# Refining a nanobody against a DUF7768 protein

The target was a DUF7768 domain-containing protein from Bacillota, possibly just one domain of it, and the binder was a nanobody.

Target sequence: MQDRKLIYIASPLKGDIERNIRRATGYCRYVYAQGGIPLAPHVIFTQFLEDGIPADREAGRAMGLTLLAKCQELWAFGEPVSEGMKAEIAAAEAKGIKVRRFNNRCEPLEM

Starting nanobody: EVQLVESGGGLVQPGGSLTLSCAASGSTSNIFDMAWYRQAPGKKRELVAGIGFFDITDYMDSVKGRFTISRDNAKNSVYLQMNSLRAEDTAVYYCAARTVGIDPNDYYWGQGTLVTVSS

Predicted structure:
Amino acid sequence: MQDRKLIYIASPLKGDIERNIRRATGYCRYVYAQGGIPLAPHVIFTQFLEDGIPADREAGRAMGLTLLAKCQELWAFGEPVSEGMKAEIAAAEAKGIKVRRFNNRCEPLEM
Amino acid sequence: EVQLVESGGGLVQPGGSLTLSCAASGSTSNIFDMAWYRQAPGKKRELVAGIGFFDITDYMDSVKGRFTISRDNAKNSVYLQMNSLRAEDTAVYYCAARTVGIDPNDYYWGQGTLVTVSS
Repeated sequence: MQDRKLIYIASPLKGDIERNIRRATGYCRYVYAQGGIPLAPHVIFTQFLEDGIPADREAGRAMGLTLLAKCQELWAFGEPVSEGMKAEIAAAEAKGIKVRRFNNRCEPLEM
Repeated sequence: EVQLVESGGGLVQPGGSLTLSCAASGSTSNIFDMAWYRQAPGKKRELVAGIGFFDITDYMDSVKGRFTISRDNAKNSVYLQMNSLRAEDTAVYYCAARTVGIDPNDYYWGQGTLVTVSS
């Protein structure tokens, strides 16, 4: 009877990319522990896309939004919300996808 | 339930070092995050250092480079190595643990250990 929700993970990538990927992996583990199926496309996209190439950056953004549209919720981690995260949150809200916000220690932020 | 017991507090001169320890007991298998907080008289309790999934650590800015948090999962213990102590580090230090569960605010707290940095 228990169907796990598919949860899109939004979190920072730019800056210290390796640390940000490790944090995102931790967010995935947290979502899993809370009963969800974590989807962190920005982490996977680093395996074959280069952020310094404008076409790759746009492809990652577009593919991420396509995947978001298939998720039941978006969970955004980290403060402040980055520009990329703002775009994802806005897209989720426009589609009626529930948005939840957390700091980088997986603590819920007040609405 | 999780019980946390801190030790290692005391009086130390500026520039000195202390190691705080926190031992967790009880239902510890679901602990994912442990942290040290501190509260000075008249101040709000503040996060000093935390250690979460995959031993990812975070520090408040004023202690970065001076304090090190570490965890020994075999002993269910977390440590705070405090070096280059300053008068501003004087506070009661609290160990905290968070467990994975339905309630994301399942925090457990120790009773605190006093650290005094004074000449």

The site combined a helical surface with neighbouring loops. The target's helices presented positively charged Arg19, Arg22, Arg23 and Arg29 alongside Gly26, Tyr30, Ala33 and Gln34, while a loop supplied Asn104, Arg105, Cys106 and Glu107. The nanobody met this surface mainly through its three binding loops, CDR1, CDR2 and CDR3.

Numbering runs sequentially along each chain rather than following an antibody scheme. Every structure and outcome here came from computation, not laboratory measurement. Each variant was built on and compared with the working design, the best one up to that point.

## 1. Ile102Pro and Asn105Asp

In the binder's CDR3, Ile102 had no stable target contact and Asn105 only grazed target Pro108. With both replaced, computed binding went down sharply, and the nanobody could not be placed reliably. Proline may have distorted the loop, but its effect could not be separated from that of the new charge.

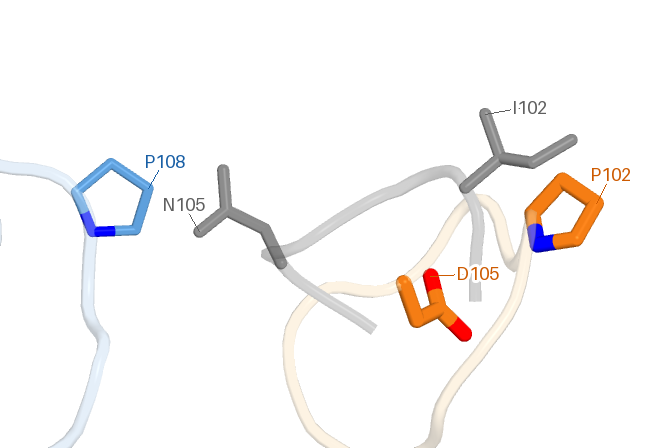
Ile102Pro and Asn105Asp are laid onto the earlier design's pose near target Pro108, with old side chains gray, new ones orange and target residues blue. These views use one predicted model apiece and draw its polar contacts as dashes; the text goes by what most predictions agree on, which may be fewer bonds.

## 2. Arg98Lys and Gly101Thr

Arg98 in CDR3 hydrogen-bonded to the backbone of target Arg105 and Cys106, despite the nearby like charge, and lay against Glu107. Binder Gly101 brushed target Gln34. The double variant was a poorer predicted binder, with no dependable pose. Either lysine's smaller bonding group or the loss of glycine's flexibility could have been responsible.

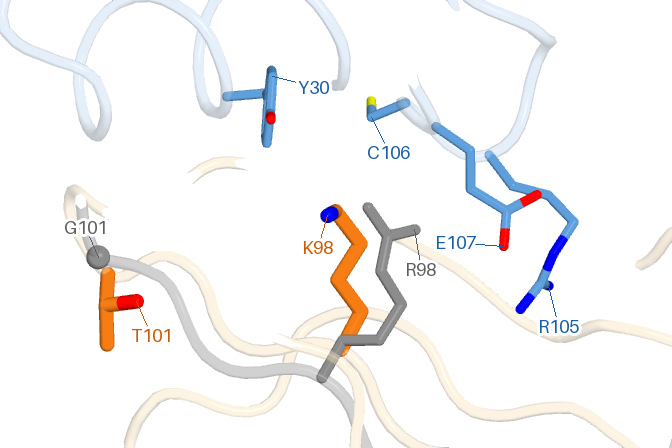
Arg98Lys and Gly101Thr appear with target Tyr30, Arg105, Cys106 and Glu107.

## 3. Phe53Pro

Phe53 in CDR2 rested against target Arg29 and Tyr30. Proline was predicted to be tolerated, though it was not adopted. It contacted target Gly26 and Arg29, while binder Phe54 lost touch with Arg29. A compact nonpolar ring could apparently stand in for the aromatic one.

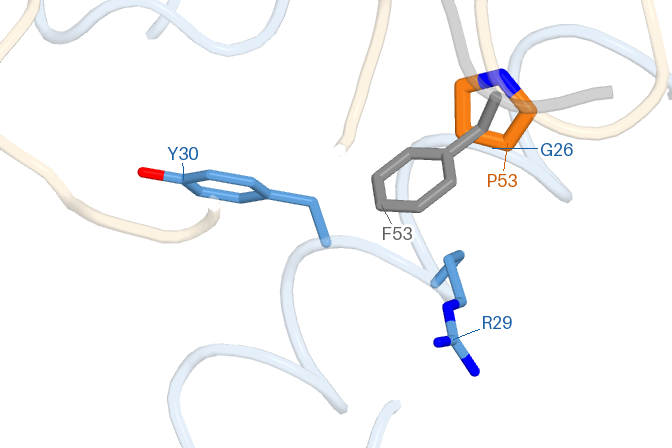
Phe53Pro is shown beside target Gly26, Arg29 and Tyr30.

## 4. Gly52Met and Asp106Thr

Neither Gly52 in CDR2 nor Asp106 in CDR3 touched the target consistently. Together, the replacements were predicted to improve binding, and both entered the working design.

Met52 lay against target Arg105, whereas Thr106 made no lasting contact. Packing by binder Phe32, Phe53, Phe54 and Val100 also shifted along the target's helical surface. Methionine may have filled space beside arginine's hydrocarbon stem, although this pair alone could not assign the credit.

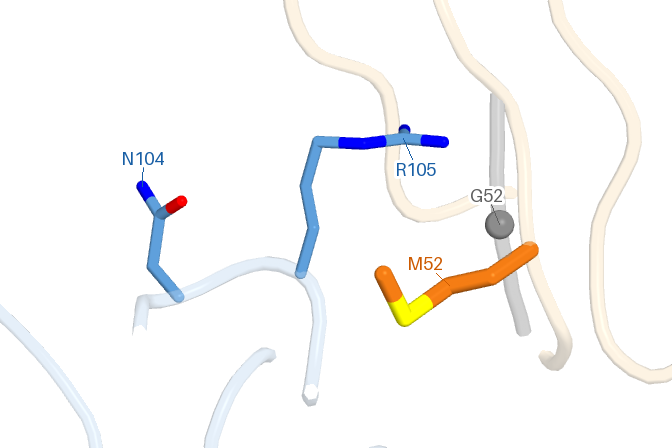
Gly52Met is shown with target Asn104 and Arg105.

## 5. Arg98Val

Binder Arg98 still bonded to the backbone of target Arg105 and Cys106. Valine was predicted to be severely damaging, and no reliable complex emerged. Its short, nonpolar side chain cannot donate hydrogen bonds, so the replacement probably removed an anchor.

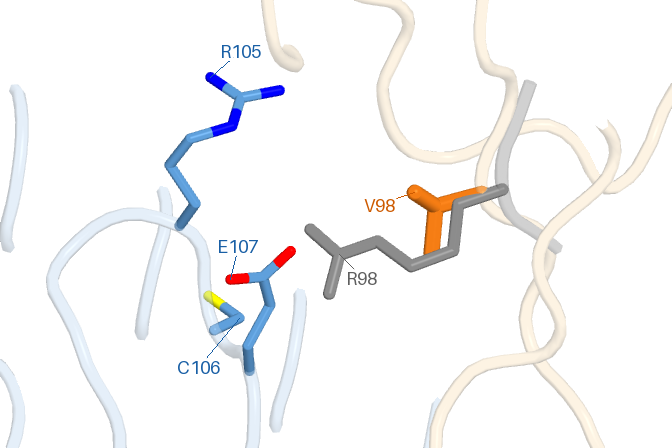
Arg98Val appears beside target Arg105, Cys106 and Glu107.

## 6. Phe53Lys

In the working design, Phe53 leaned on target Arg29. Computed binding went down with lysine there. Lys53 still touched Arg29, but brought a positive charge close to it, and binder Met52 lost contact with target Arg105. Since uncharged proline had been tolerated, repulsion was a likelier cause than loss of the aromatic ring.

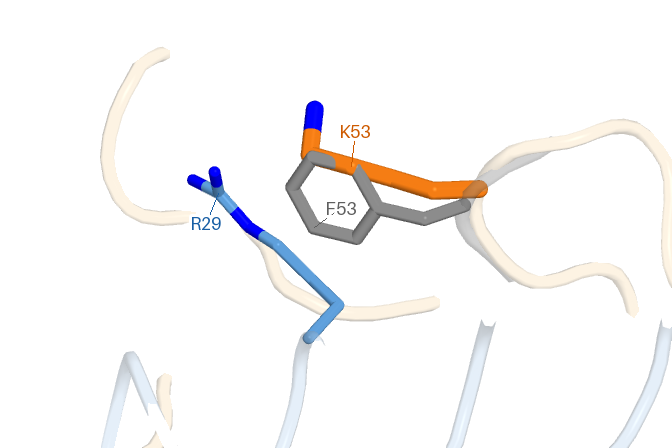
Phe53Lys is shown next to target Arg29.

## 7. Phe54Val

Phe54 in CDR2 covered target Thr25 and Gly26. Its replacement by valine was predicted to diminish binding. Val54 made a backbone hydrogen bond to target Arg22 but lacked the ring's packing, and binder Arg98 lost its bond to target Cys106. Glycine leaves a shallow hollow on a helix, which a broad ring probably filled better.

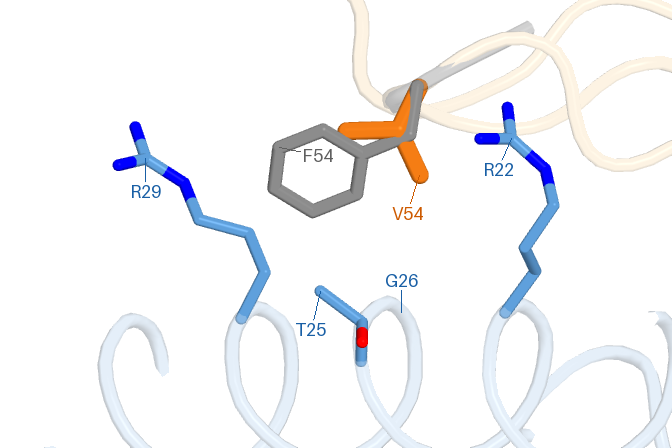
Phe54Val appears with target Arg22, Thr25, Gly26 and Arg29.

## 8. Met52Gly

Binder Met52, which contacted target Arg105, was returned to glycine while Thr106 stayed. The result was a poorer predicted binder. Gly52 had no stable contact, and binder Phe32 no longer reached target Cys106. By isolating position 52, this variant supported a contribution from methionine itself, probably through packing.

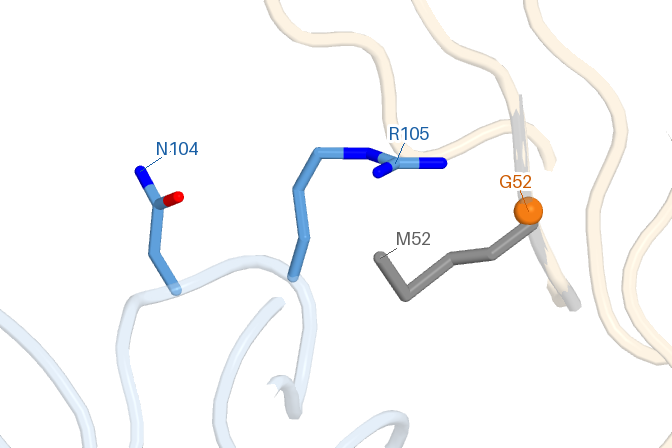
Met52Gly is shown with target Asn104 and Arg105.

## 9. Gly101Thr

The backbone of Gly101 in CDR3 now hydrogen-bonded to target Gln34. Threonine, introduced alone, was predicted to impair binding. The bond disappeared, and Thr101 only skimmed target Ala33 and Gln34. Glycine permits backbone shapes that branched residues resist, and the loop may have needed one here.

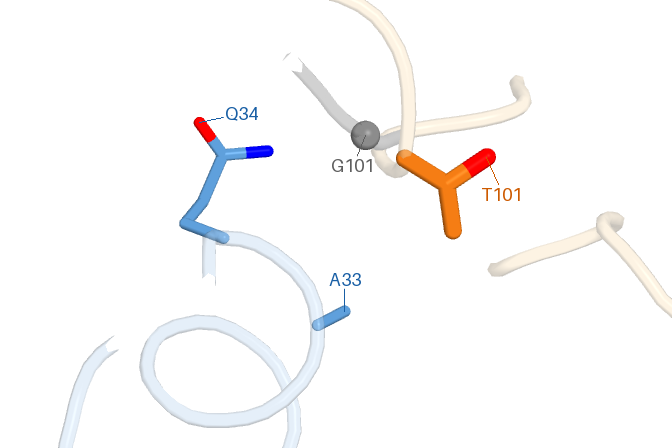
Gly101Thr appears beside target Ala33 and Gln34.

## 10. Arg98Ser and Gly101Met

This variant changed two hydrogen-bonding CDR3 residues: Arg98, which held the backbone of target Arg105 and Cys106, and Gly101, which met target Gln34. Computed binding went down steeply, leaving the pose uncertain. Serine was probably too short to replace arginine, and methionine may have crowded the loop, but their shares were unresolved.

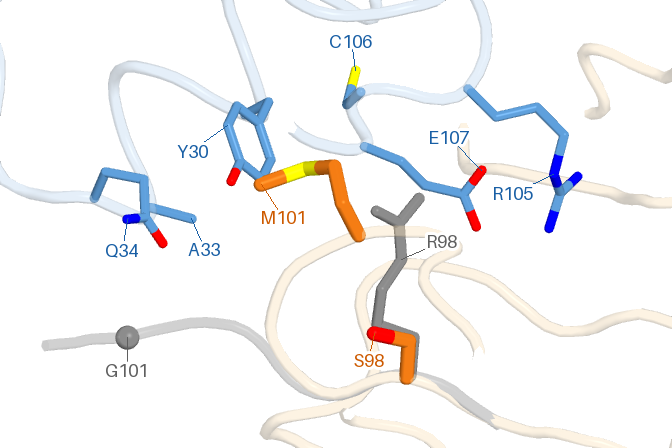
Arg98Ser and Gly101Met are laid onto the earlier design's pose, with target Tyr30, Ala33, Gln34, Arg105, Cys106 and Glu107.

## 11. Phe32Ile

Phe32 in CDR1 nestled against target Arg29, Tyr30 and Cys106, spanning the helical and loop parts of the site. Isoleucine made the nanobody a far poorer predicted binder, without a trustworthy pose. Hydrophobicity alone seemed insufficient, and the ring's reach and flat shape probably mattered.

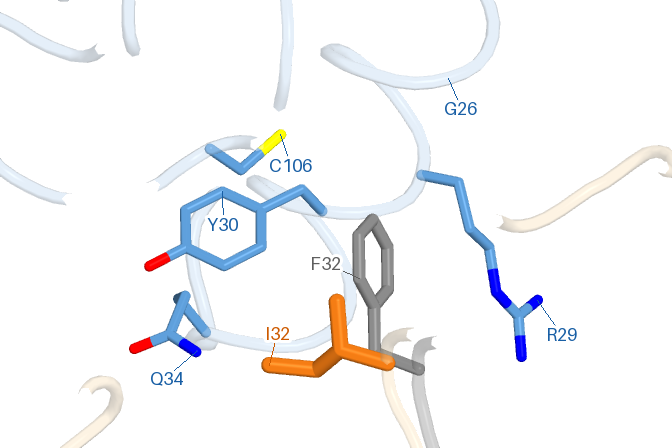
Phe32Ile is shown among target Gly26, Arg29, Tyr30, Gln34 and Cys106.

## 12. Arg98Leu

Leucine replaced binder Arg98, the partner of the target backbone at Arg105 and Cys106. This was predicted to impair binding greatly, and the nanobody had no convincing placement. Leucine is longer than valine but equally unable to form side-chain hydrogen bonds, suggesting that nonpolar bulk was no substitute.

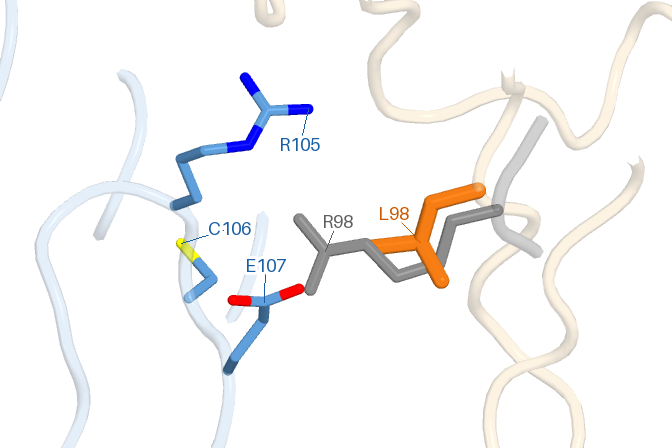
Arg98Leu appears with target Arg105, Cys106 and Glu107.

## 13. Asp58Glu

Asp58 in CDR2 formed salt bridges with target Arg19 and Arg23. Lengthening it to glutamate left computed binding essentially unchanged, and aspartate stayed. Glu58 preserved the bridges and also touched target Asn104 and Arg105. With the charge pairing already satisfied, extra reach apparently added little.

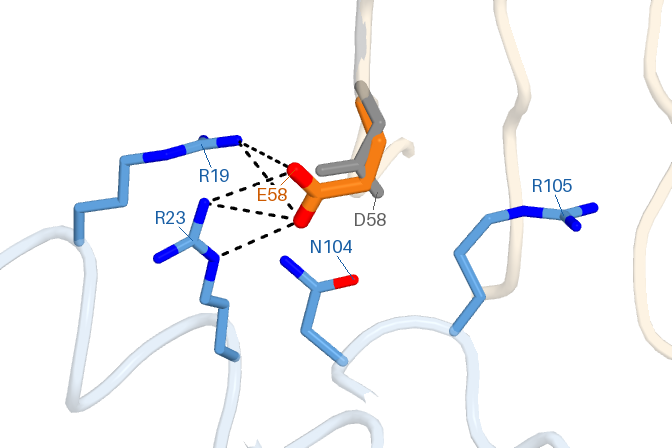
Asp58Glu is shown with target Arg19, Arg23, Asn104 and Arg105.

## 14. Phe54Ser

Binder Phe54, lying over target Thr25 and Gly26, was exchanged for small, polar serine. The replacement was predicted to be damaging. Ser54 bonded through its backbone to target Arg22 but lost the packing. New contacts from binder Ile56 to target Arg19 and binder Val100 to target Ala33 did not compensate. As with valine, the missing ring was the likely cause.

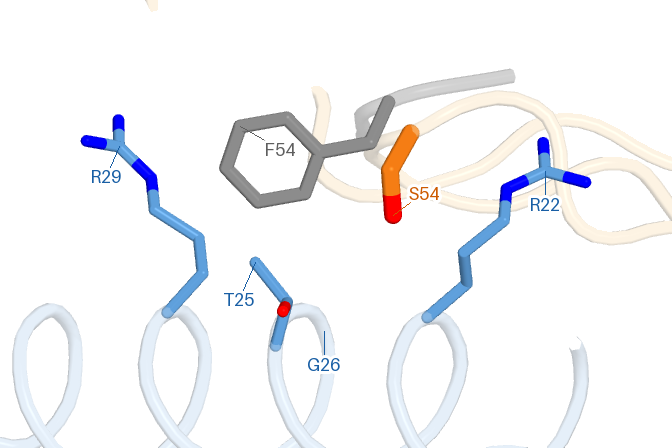
Phe54Ser appears beside target Arg22, Thr25, Gly26 and Arg29.

## 15. Pro104Arg

Pro104 in CDR3 had no persistent target contact in the working design. Arginine was predicted to boost binding and was carried forward.

Binder Arg104 made a backbone hydrogen bond to target Gln34, and binder Val100 gained packing against target Ala33 and Gln34, although binder Tyr107 lost its bond to target Glu107. Removing proline's constraint may have let the loop settle against the helix. The contacts did not explain whether arginine specifically was needed.

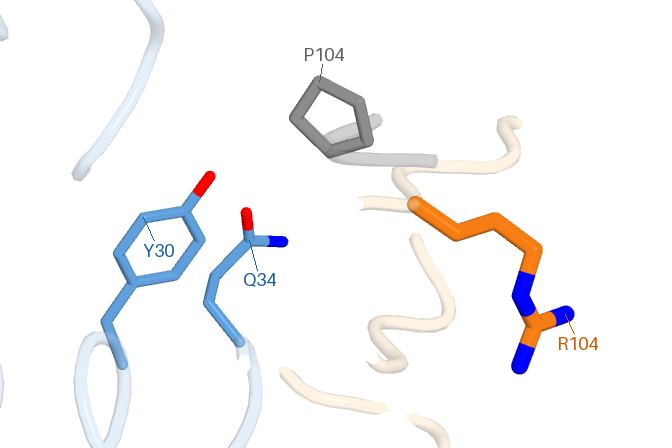
Pro104Arg is shown with target Tyr30 and Gln34.

## 16. Ile56Asp

Ile56 in CDR2 set a nonpolar side chain against target Arg22 and Arg23. With aspartate, computed binding went up, and this variant became the working design.

Asp56 formed salt bridges with target Arg19 and Arg23 while still resting on Arg23, so complementary charge probably drove the gain. Binder Phe53 gained contact with target Gly26, binder Phe54 moved from target Arg22 and Thr25 to Arg23, and binder Thr57 lost a backbone bond to Arg23. In CDR3, Ile102 gained one to target Ala33.

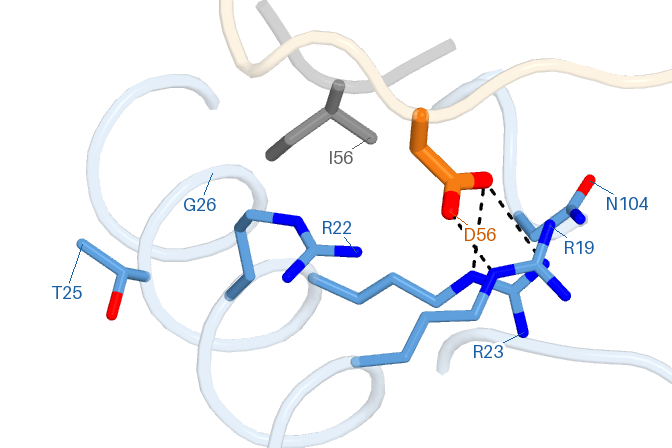
Ile56Asp appears with target Arg19, Arg22, Arg23, Thr25, Gly26 and Asn104.

## 17. Ile102Pro

Binder Ile102 now shared a backbone-to-backbone hydrogen bond with target Ala33 and lay against Gln34. Proline was predicted to be roughly neutral and was not kept. Lacking a backbone amide hydrogen, it lost the bond and only brushed target Ala33, Gln34 and Gly35. Those isoleucine contacts therefore seemed dispensable.

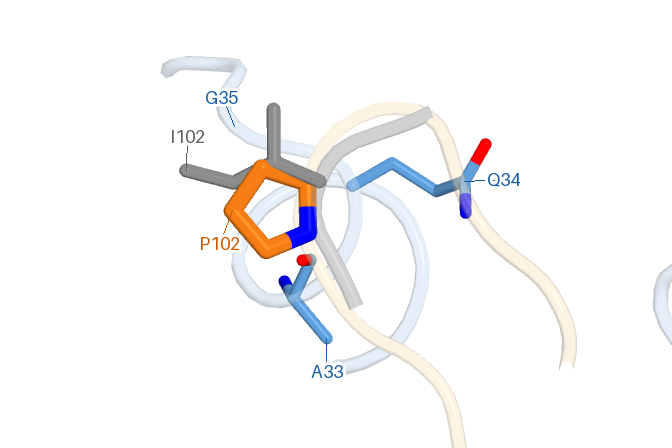
Ile102Pro is shown near target Ala33, Gln34 and Gly35.

## 18. Arg98Lys

Binder Arg98, still bonded to the backbone of target Arg105 and Cys106, became lysine with no accompanying replacement. The variant was a much poorer predicted binder.

Lys98 kept only the bond to target Arg105. Binder Phe53, Phe54 and Ile102 each lost some packing, and new contacts from binder Phe54, Asp58 and Asn105 did not offset the change. Positive charge was apparently not enough: arginine's forked guanidinium group can bridge adjacent backbone carbonyls more readily than lysine's amine.

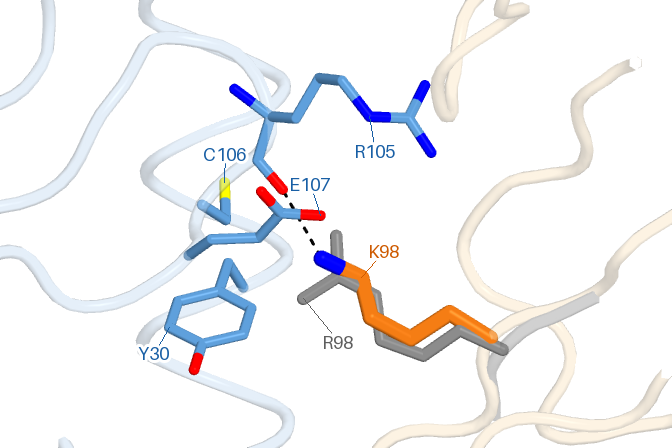
Arg98Lys appears with target Tyr30, Arg105, Cys106 and Glu107.

## 19. Arg98Leu

Leucine was tried again in the updated working design, where Arg98 held the same target backbone at Arg105 and Cys106. It was again predicted to diminish binding severely. A pose was obtained this time, but Leu98 scarcely reached target Arg105. Packing shifted much as with lysine, and binder Asn105 gained contacts with target Tyr30 and Gln34. Improvements elsewhere evidently could not replace arginine's hydrogen bonds.

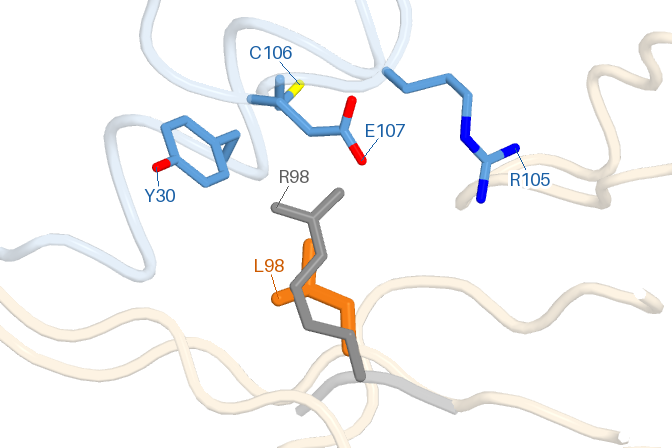
Arg98Leu is shown with target Tyr30, Arg105, Cys106 and Glu107.

## The resulting design and what the target favored

The best design was variant 16, carrying Gly52Met, Ile56Asp, Pro104Arg and Asp106Thr. It was a far better predicted binder than the starting nanobody, with a confidently modelled interface.

Final nanobody: EVQLVESGGGLVQPGGSLTLSCAASGSTSNIFDMAWYRQAPGKKRELVAGIMFFDDTDYMDSVKGRFTISRDNAKNSVYLQMNSLRAEDTAVYYCAARTVGIDRNTYYWGQGTLVTVSS

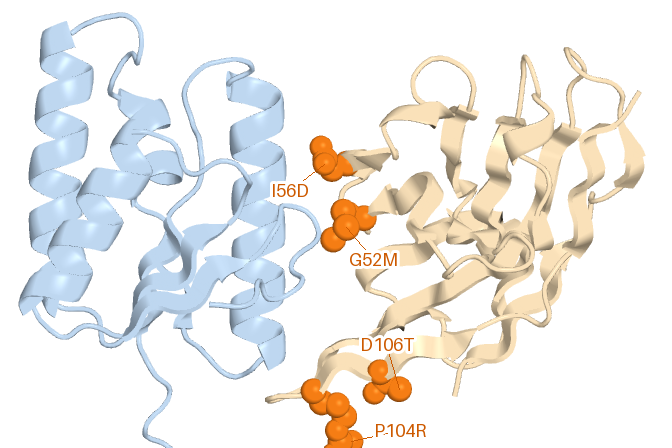
The whole final complex shows the target in pale blue and the binder in pale orange, with side chains that differ from the start as orange spheres.

Above all, the predictions favored keeping binder Arg98, to bond with the backbone of target Arg105 and Cys106, and Phe32, to span helix and loop. They also favored a broad ring at binder position 54 over target Gly26, and methionine at 52 against target Arg105. Binder Asp33 and Leu47 met that same arginine but were never varied.

Facing target Arg19 and Arg23, the predictions preferred negative charge at binder position 56. Near target Gln34, they favored a CDR3 able to bond through its backbone, with glycine at 101 and arginine rather than proline at 104. Proline at binder position 53 or 102 and glutamate at 58 were tolerated when tried, while Thr106 had no demonstrated benefit of its own.

The changes to avoid in the binder, according to the predictions, were replacing Arg98 even with lysine, removing the rings at 32 or 54, enlarging Gly101, and placing a positive charge at 53 beside target Arg29.